The starting design was a helical minibinder of 92 residues, and modelling could not place it with confidence on its target, the aminoacrylate peracid reductase RutC. All structures and outcomes described here came from computation, and none was measured in an experiment.

Target sequence: MSQPTHTRIRMFNTKDTYPNQTLDNDLCQAVRAGNTVYVRGQVGTDFEGRLIGIGDPRAQAEQAMKNVKQLLEEAGSDLSHIVKTTTFLTDIRYREPVYQEVGKWLKGVFPISTGLVVVALGQPQWLMEIDVIAVIPDGWTPPAA

Starting binder: DKLLEQAIKVARQYVDGNPNLEKAKEIVKQLNYLEFERMLSLVGVEVLKKVKEKNKGWSKDEAYDKVNEVFQEILKDAQKMYEEKEKEEEEQ

Here is the predicted structure of the unmutated complex.
Amino acid sequence: MSQPTHTRIRMFNTKDTYPNQTLDNDLCQAVRAGNTVYVRGQVGTDFEGRLIGIGDPRAQAEQAMKNVKQLLEEAGSDLSHIVKTTTFLTDIRYREPVYQEVGKWLKGVFPISTGLVVVALGQPQWLMEIDVIAVIPDGWTPPAA
Amino acid sequence: DKLLEQAIKVARQYVDGNPNLEKAKEIVKQLNYLEFERMLSLVGVEVLKKVKEKNKGWSKDEAYDKVNEVFQEILKDAQKMYEEKEKEEEEQ
């Protein structure tokens, strides 16, 4: 009798969430394994598949961080627990606006950070993507609702 | 570069509702897949700029809704043109 070793948050199939593509992949937006939370790369697309900030890398970063915040909260975590970010950009000119936006969300958090410029992301309208790992401190519990 | 300038011009015409589709097809024929993906990414920035220029009184959400509408039209046309280019090249 095996029990789940981790919790999947916001399971979806790619064909149901992202318009204009036919991939049929079962994924989830985040996984909590013990006190570690792995957040799937977030882009300027909300959880209904709506594109936010096409042509605007800062606006995409804002939406991506809204997604990260929501996913961490659903995992029983929060932004202060982020230990690592990995940021993917499709052009070096997007680095400053994206990092300024992410930095506002993570003021005082001090994550380790890797930034890359890549040839392409999964769709051409996506100008940035951010990947997050968080670790919930021992004994920490979410504030009461 | 000249091809990017032409692509930007056509993309901005989409905002006006009068895109030069023949020029768009000519541009797409000159791109490999990675260049095509990058061109689409770059013209999206220009579409947002044009929408803001024409609609200075709009809220941020109104501008993004319009950009989304226009960009989806560009993407649909361009993807079809690219697929037709690839098919023609295979038949030759």
């Amino acid at each position: 009798m095996s029990q789940p070793t981790h919790t999947r948050i916001r399971m979806f199939n790619t064909k149901d969430t992202y318009p204009n593509q036919t991939l049929d992949n079962d994924l989830c937006q985040a996984v909590r394994a013990g006190n570690t939370v792995y957040v799937r790369g977030q882009v300027g697309t909300d959880f209904e598949g709506r594109l936010i900030g096409i042509g605007d890398p800062r606006a995409q970063a804002e939406q991506a961080m809204k997604n990260v915040k929501q996913l961490l909260e659903e995992a029983g975590s929060d932004l202060s627990h982020i230990v690592k970010t990995t940021t993917f950009l499709t052009d070096i000119r997007y680095r400053e606006p994206v990092y300024q936006e992410v930095g506002k969300w993570l003021k005082g958090v001090f994550p380790i950070s890797t930034g890359l410029v890549v040839v392409a992301l999964g769709q051409p309208q996506w100008l940035m993507e951010i990947d997050v790992i968080a670790v919930i401190p021992d004994g920490w519990t979410p504030p009461a609702a | 570069d000249k091809l990017l300038e032409q692509a930007i011009k056509v993309a901005r015409q989409y905002v006006d509702g009068n895109p030069n589709l023949e020029k768009a097809k000519e541009i797409v024929k000159q791109l490999n897949y990675l260049e095509f993906e990058r061109m689409l990414s770059l013209v999206g920035v220009e579409v947002l700029k044009k929408v803001k220029e024409k609609n200075k009184g709009w809220s941020k959400d109104e501008a993004y809704d319009k950009v989304n509408e226009v960009f989806q039209e560009i993407l649909k046309d361009a993807q079809k043109m690219y697929e037709e280019k690839e098919k023609e090249e295979e038949e030759q």

Each step made one replacement in the template, meaning the best design up to that point.

## Step 1: Ser41 to Thr

Binder serine 41, in helix 3, was changed to threonine; the uncertain pose left the serine's partners unknown. In the model, binding moved downward, and the template stayed as it was. The variant had no reliable pose either, so contacts could not explain the cost of the added methyl group.

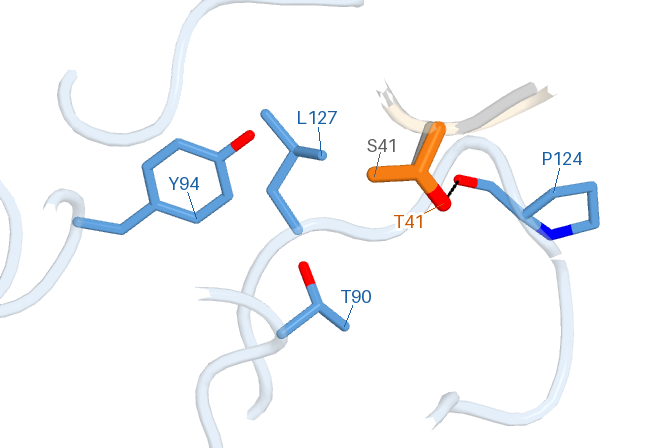
Serine 41 (gray) to threonine (orange), with target Thr90, Tyr94, Pro124 and Leu127 in blue. The close-ups each come from a single predicted structure, whose polar contacts are dashed; the text goes by what most predictions agree on, which may be fewer bonds.

## Step 2: Val67 to Met

In helix 4 of the binder, valine 67, also without assignable contacts, was changed to methionine. The computed outcome was negative for binding, and valine was retained. The pose remained uncertain, although one possible reading was that a longer side chain lacked room here.

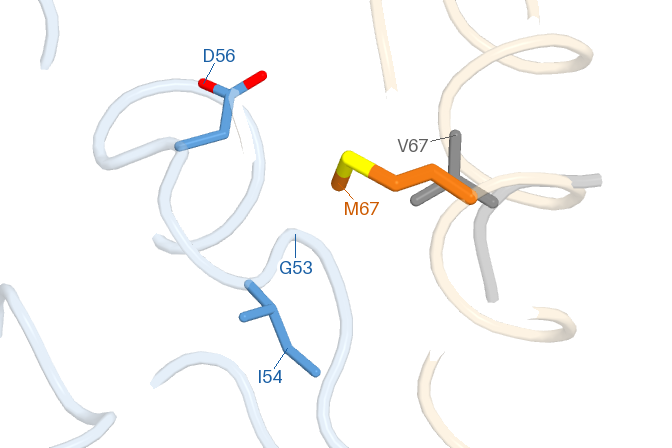
Valine 67 to methionine, with the old binder overlaid on the new pose beside target Gly53, Ile54 and Asp56.

## Step 3: Val67 to Ala

The same valine 67 was next changed to alanine. This was a large predicted gain for binding, and the variant became the template. The binder now took a defined pose, with Ala67 just grazing target Ile54. So light a contact suggested that the benefit came from removing bulk, perhaps letting the helix settle against the target loop.

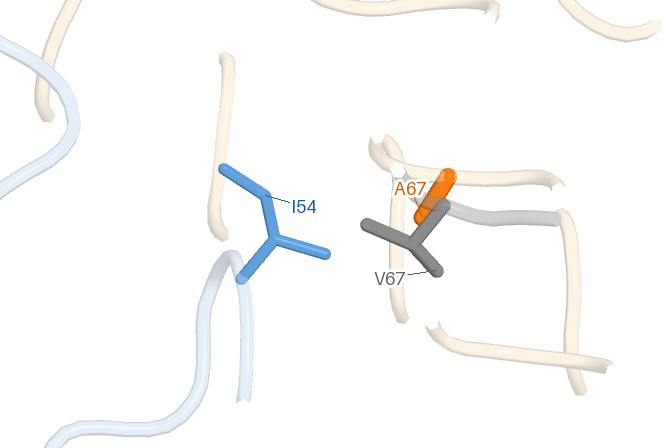
Valine 67 to alanine, with target Ile54.

## Step 4: Phe71 to Arg

Binder phenylalanine 71, which lay in helix 4 against target Ile54, Pro124 and Gln125, was changed to arginine. The variant was predicted to bind far worse and was set aside. It could no longer be placed reliably, probably because a charged group was ill suited to a largely nonpolar contact.

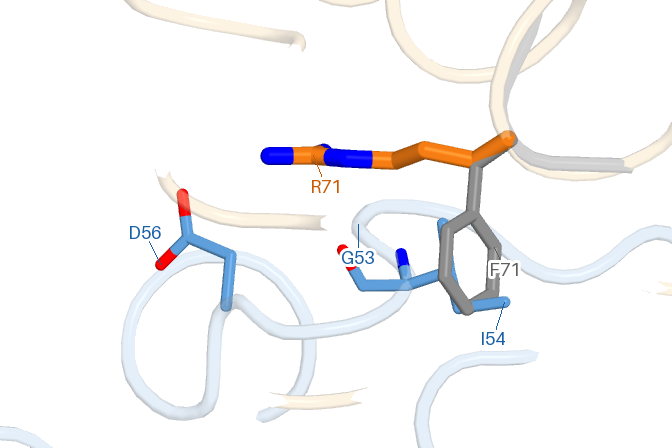
Phenylalanine 71 to arginine, with the old binder overlaid on the new pose beside target Gly53, Ile54 and Asp56.

## Step 5: Leu75 to Asn

One turn along helix 4, leucine 75 brushed target Asn20, Pro124 and Gln125, and was changed to asparagine. The replacement loosened the modelled grip on the target and was not kept. Asn75 retained only a faint contact with Pro124, and binder Ser41 lost its hydrogen bond to that proline's backbone. A nonpolar residue at this edge may have steadied the neighbouring interface.

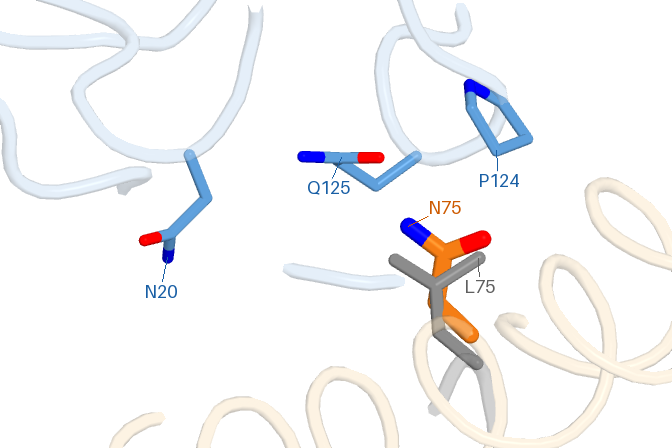
Leucine 75 to asparagine, with target Asn20, Pro124 and Gln125.

## Step 6: Leu48 to Lys

Binder leucine 48, in helix 3, rested on target Gly55 and was changed to lysine. Predicted binding was far worse than that of the template, which was retained. The pose became uncertain. Although target Asp56 offered an opposite charge nearby, a long, charged side chain apparently fitted poorly against this loop.

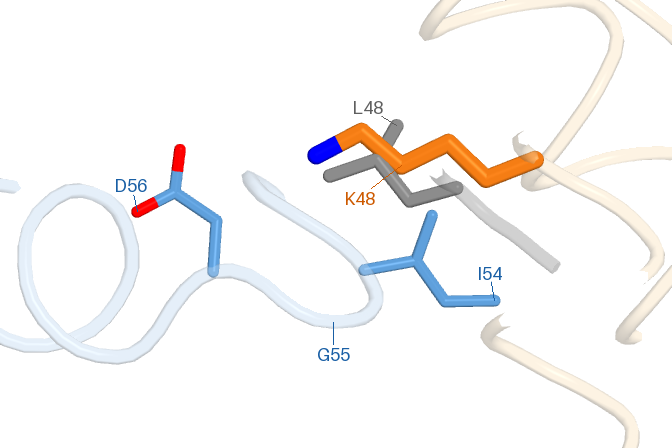
Leucine 48 to lysine, with target Ile54, Gly55 and Asp56.

## Step 7: Glu37 to Trp

Glutamate 37, in binder helix 3, scarcely reached target Pro124 and was changed to tryptophan. According to the model, binding moved upward, and Trp37 joined Ala67 in the template. The tryptophan lay across target Ala120, Gly122, Gln123 and Pro124 and hydrogen-bonded to the backbone of Leu121. Elsewhere, binder Tyr64 gained packing against target Ala59. The indole probably suited this loop because it combines a broad face with a hydrogen-bond donor.

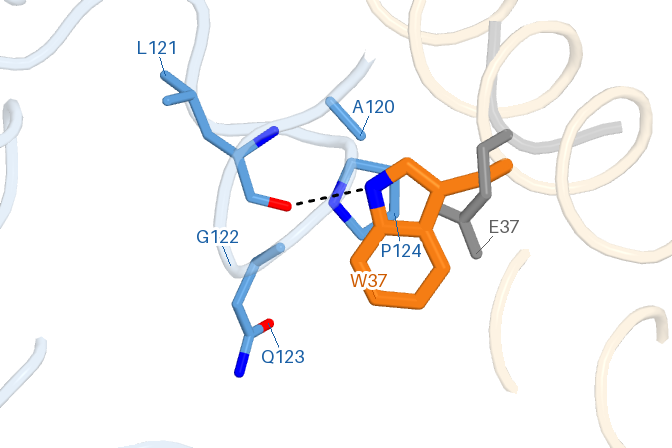
Glutamate 37 to tryptophan, with target residues Ala120 through Pro124.

## Step 8: Leu48 to Tyr

Binder leucine 48, now touching target Gly55 and Asp56, was changed to tyrosine. The computed comparison came out negative for binding, so leucine stayed. Tyr48 packed against target Ile54 instead. Binder Asn68 gained a hydrogen bond to the backbone of target Leu51, but binder Tyr64 lost its packing on Asp56 and Ala59. The bulky ring may have disturbed the seating of Tyr64.

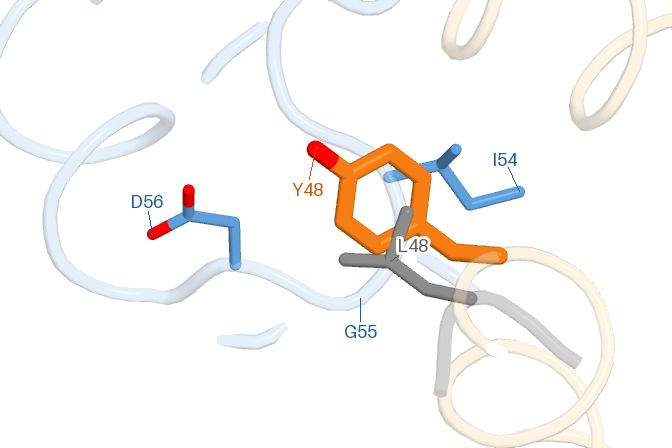
Leucine 48 to tyrosine, with target Ile54, Gly55 and Asp56.

## Step 9: Ser41 to Phe

Binder serine 41, hydrogen-bonded to the backbone of target Pro124, was changed to phenylalanine. The result was a large loss for predicted binding, and the template stood. The pose shifted, with Phe41 against target Leu127 and its backbone hydrogen-bonded to Gln125. Other contacts formed too, but binder Arg38 lost its hydrogen bond to the Thr90 backbone and its salt bridge to Asp91. Together with the threonine result, this suggested a site with little room beyond that taken by serine.

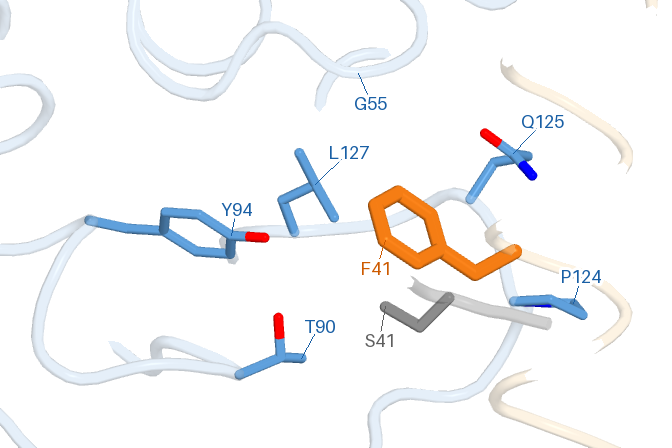
Serine 41 to phenylalanine, with target residues including Thr90, Pro124, Gln125 and Leu127.

## Step 10: Phe71 to Leu

Binder phenylalanine 71, packed against target Ile54 and Gln125, was changed to leucine. The variant was expected to bind about as well and was not adopted. Leucine kept both partners, while a shift in pose exchanged some contacts elsewhere for others. Nonpolar character seemed to matter more here than an aromatic ring.

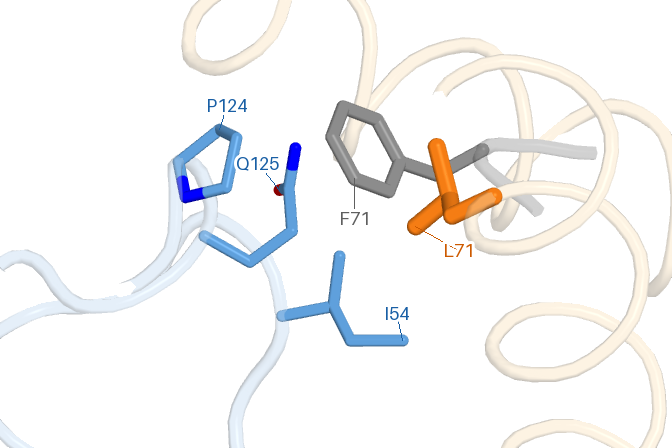
Phenylalanine 71 to leucine, with target Ile54, Pro124 and Gln125.

## Step 11: Phe71 to Lys

Phenylalanine 71, still against target Ile54 and Gln125, was then changed to lysine. This greatly loosened the binder's predicted grip, and phenylalanine remained. As with arginine, no dependable pose emerged, consistent with a penalty for drawing a charge out of water into this site.

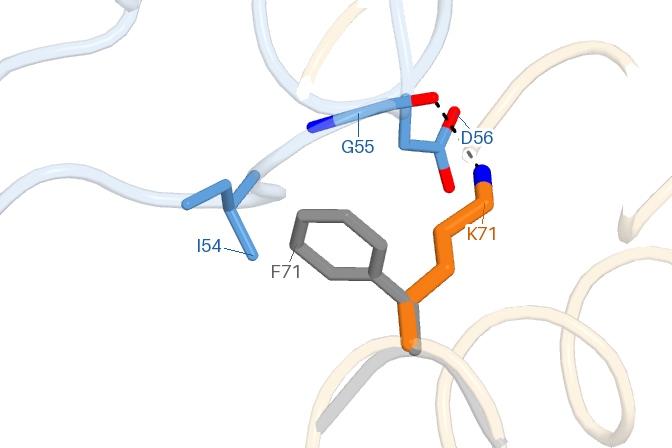
Phenylalanine 71 to lysine, with the old binder overlaid on the new pose beside target Ile54, Gly55 and Asp56.

## Step 12: Gln79 to Phe

Glutamine 79, in binder helix 4, had no lasting contact with the target and was changed to phenylalanine. Computed binding was on par with that of the template, which was left unchanged. Binder Asn68 gained packing on target Ile54, but the new ring found no steady partner, presumably because it lay outside the interface.

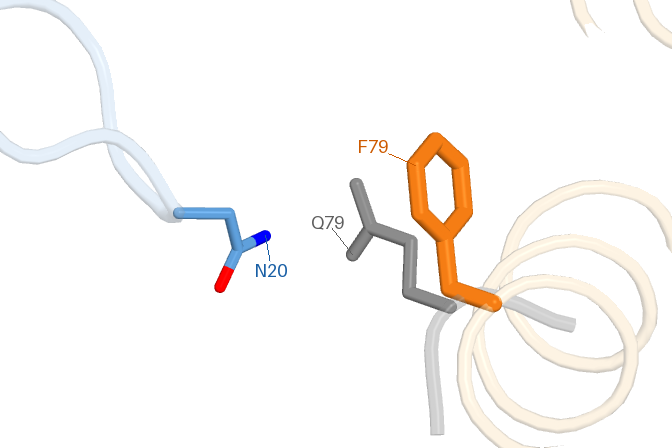
Glutamine 79 to phenylalanine, with target Asn20.

## Step 13: Leu75 to Phe

Binder leucine 75, by now resting on target Asn20, was changed to phenylalanine. Modelled binding moved neither clearly up nor down, and leucine was kept. The ring reached both Asn20 and Pro124, but the pose shifted and, among other changes, binder Trp37 lost its packing on target Gly122. Gains and losses may have roughly cancelled.

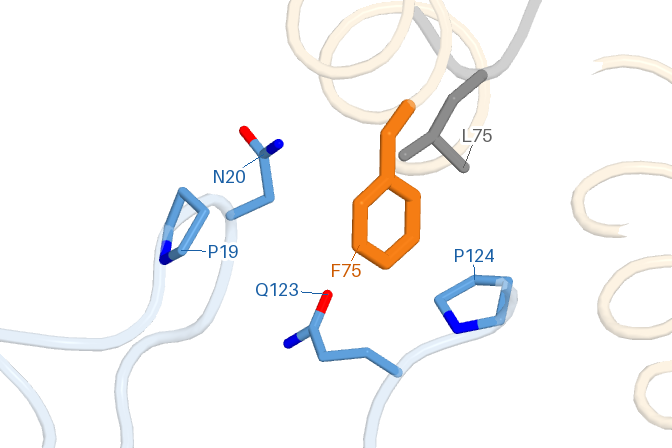
Leucine 75 to phenylalanine, with target Pro19, Asn20, Gln123 and Pro124.

## Step 14: Tyr64 to Arg

Tyrosine 64, in binder helix 4, was changed to arginine. The tyrosine had covered target Gly53, Asp56 and Ala59 and hydrogen-bonded to Asp56. The computed outcome was strongly negative for binding, and the replacement was dropped. Arg64 formed a salt bridge with Asp56, but the ring's packing was gone, as was that of binder Leu48 on Gly55. Charge pairing apparently could not make up for the lost surface fit.

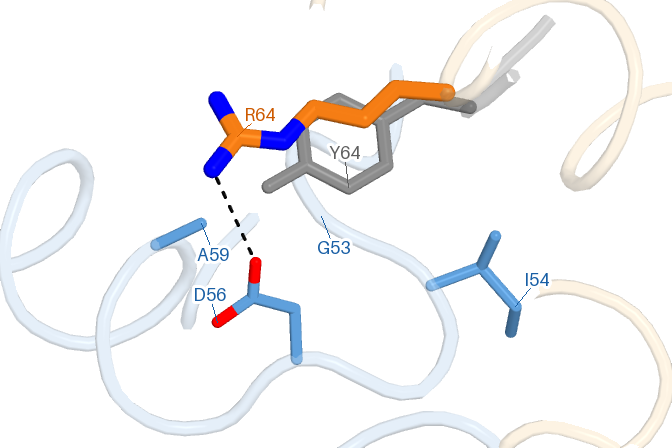
Tyrosine 64 to arginine, with target Gly53, Ile54, Asp56 and Ala59.

## Step 15: Leu48 to Asn

Binder leucine 48, lying on target Gly55 and Asp56, was changed to asparagine. The replacement was predicted to be roughly neutral for binding and was not carried forward. Asn48 packed against target Ile54 and hydrogen-bonded to its backbone. Set beside lysine and tyrosine, it suggested that the site accepted uncharged residues of about leucine's size, polar or not.

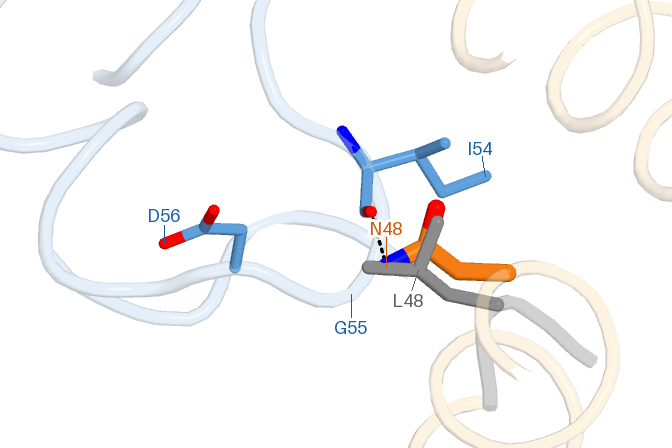
Leucine 48 to asparagine, with target Ile54, Gly55 and Asp56.

## Step 16: Gly44 to Ser

Glycine 44, in binder helix 3, made only glancing contact with target Gly55 and was changed to serine. The variant was predicted to bind far better and became the template. Ser44 packed against target Gln125, and binder Asn68 came to rest on Ile54. The small side chain probably filled a gap, and replacing a flexible glycine may also have steadied the helix.

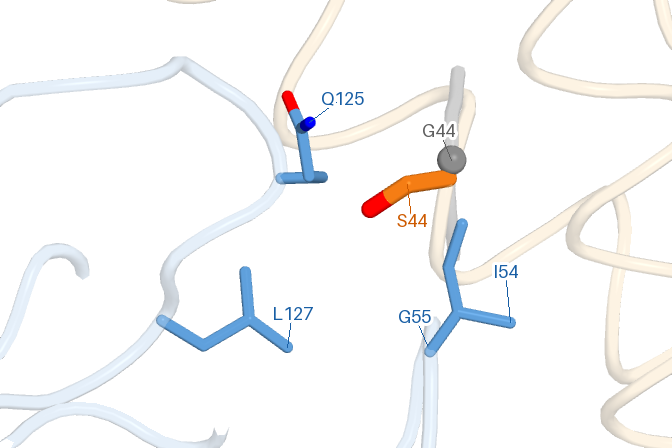
Glycine 44 to serine, with target Ile54, Gly55, Gln125 and Leu127.

## Step 17: Leu40 to Arg

Leucine 40, in binder helix 3, lay against target Pro124 and was changed to arginine. Modelled binding was far worse than that of the template, so leucine was retained. No trustworthy pose remained, plausibly because a charged side chain could not reproduce the nonpolar contact with the proline ring.

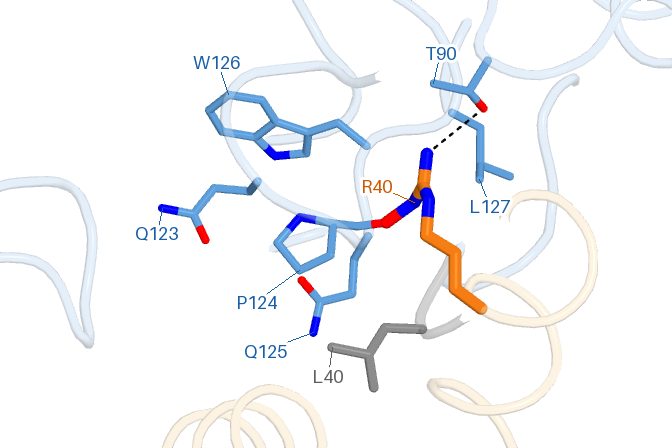
Leucine 40 to arginine, with target Thr90 and Gln123 through Leu127.

## The resulting design

The best design of the series was that of step 16, which combined valine 67 to alanine, glutamate 37 to tryptophan and glycine 44 to serine. It was predicted to bind far better than the start, through a confidently modelled interface.

Final binder: DKLLEQAIKVARQYVDGNPNLEKAKEIVKQLNYLEFWRMLSLVSVEVLKKVKEKNKGWSKDEAYDKANEVFQEILKDAQKMYEEKEKEEEEQ

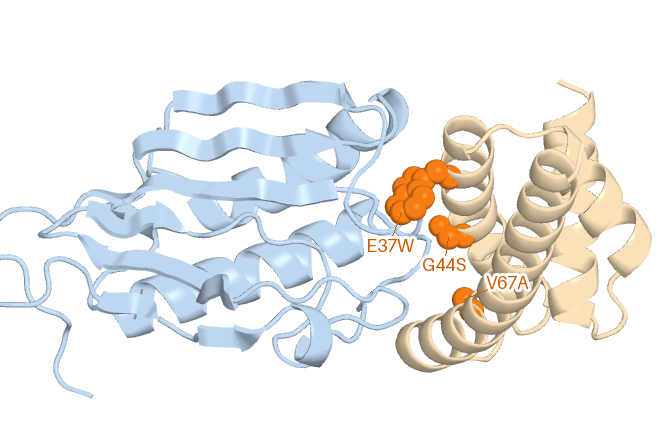
The whole final complex, with the target pale blue, the binder pale orange and the side chains that differ from the start as orange spheres.

## What the target asked of a binder

The predictions favored helices 3 and 4 laid across a site made mostly of target loops. On helix 3, they favored a broad aromatic with a hydrogen-bond donor at position 37, covering target Ala120 through Pro124, and a nonpolar residue at 40 against that proline. Serine suited both position 41, where it bonded to the Pro124 backbone, and position 44, against Gln125. Position 48 took a medium-sized, uncharged side chain. Binder Leu34, Arg38 and Val45 also contacted the target but were never varied.

On helix 4, the predictions favored tyrosine at 64 over target Asp56, a small residue at 67 beside Ile54, and nonpolar side chains at 71 and 75, where leucine and phenylalanine served about equally. They disfavored added bulk at 41 and 67, tyrosine at 48, asparagine at 75, and positive charge at 40, 48, 64 or 71, even where a salt bridge could form.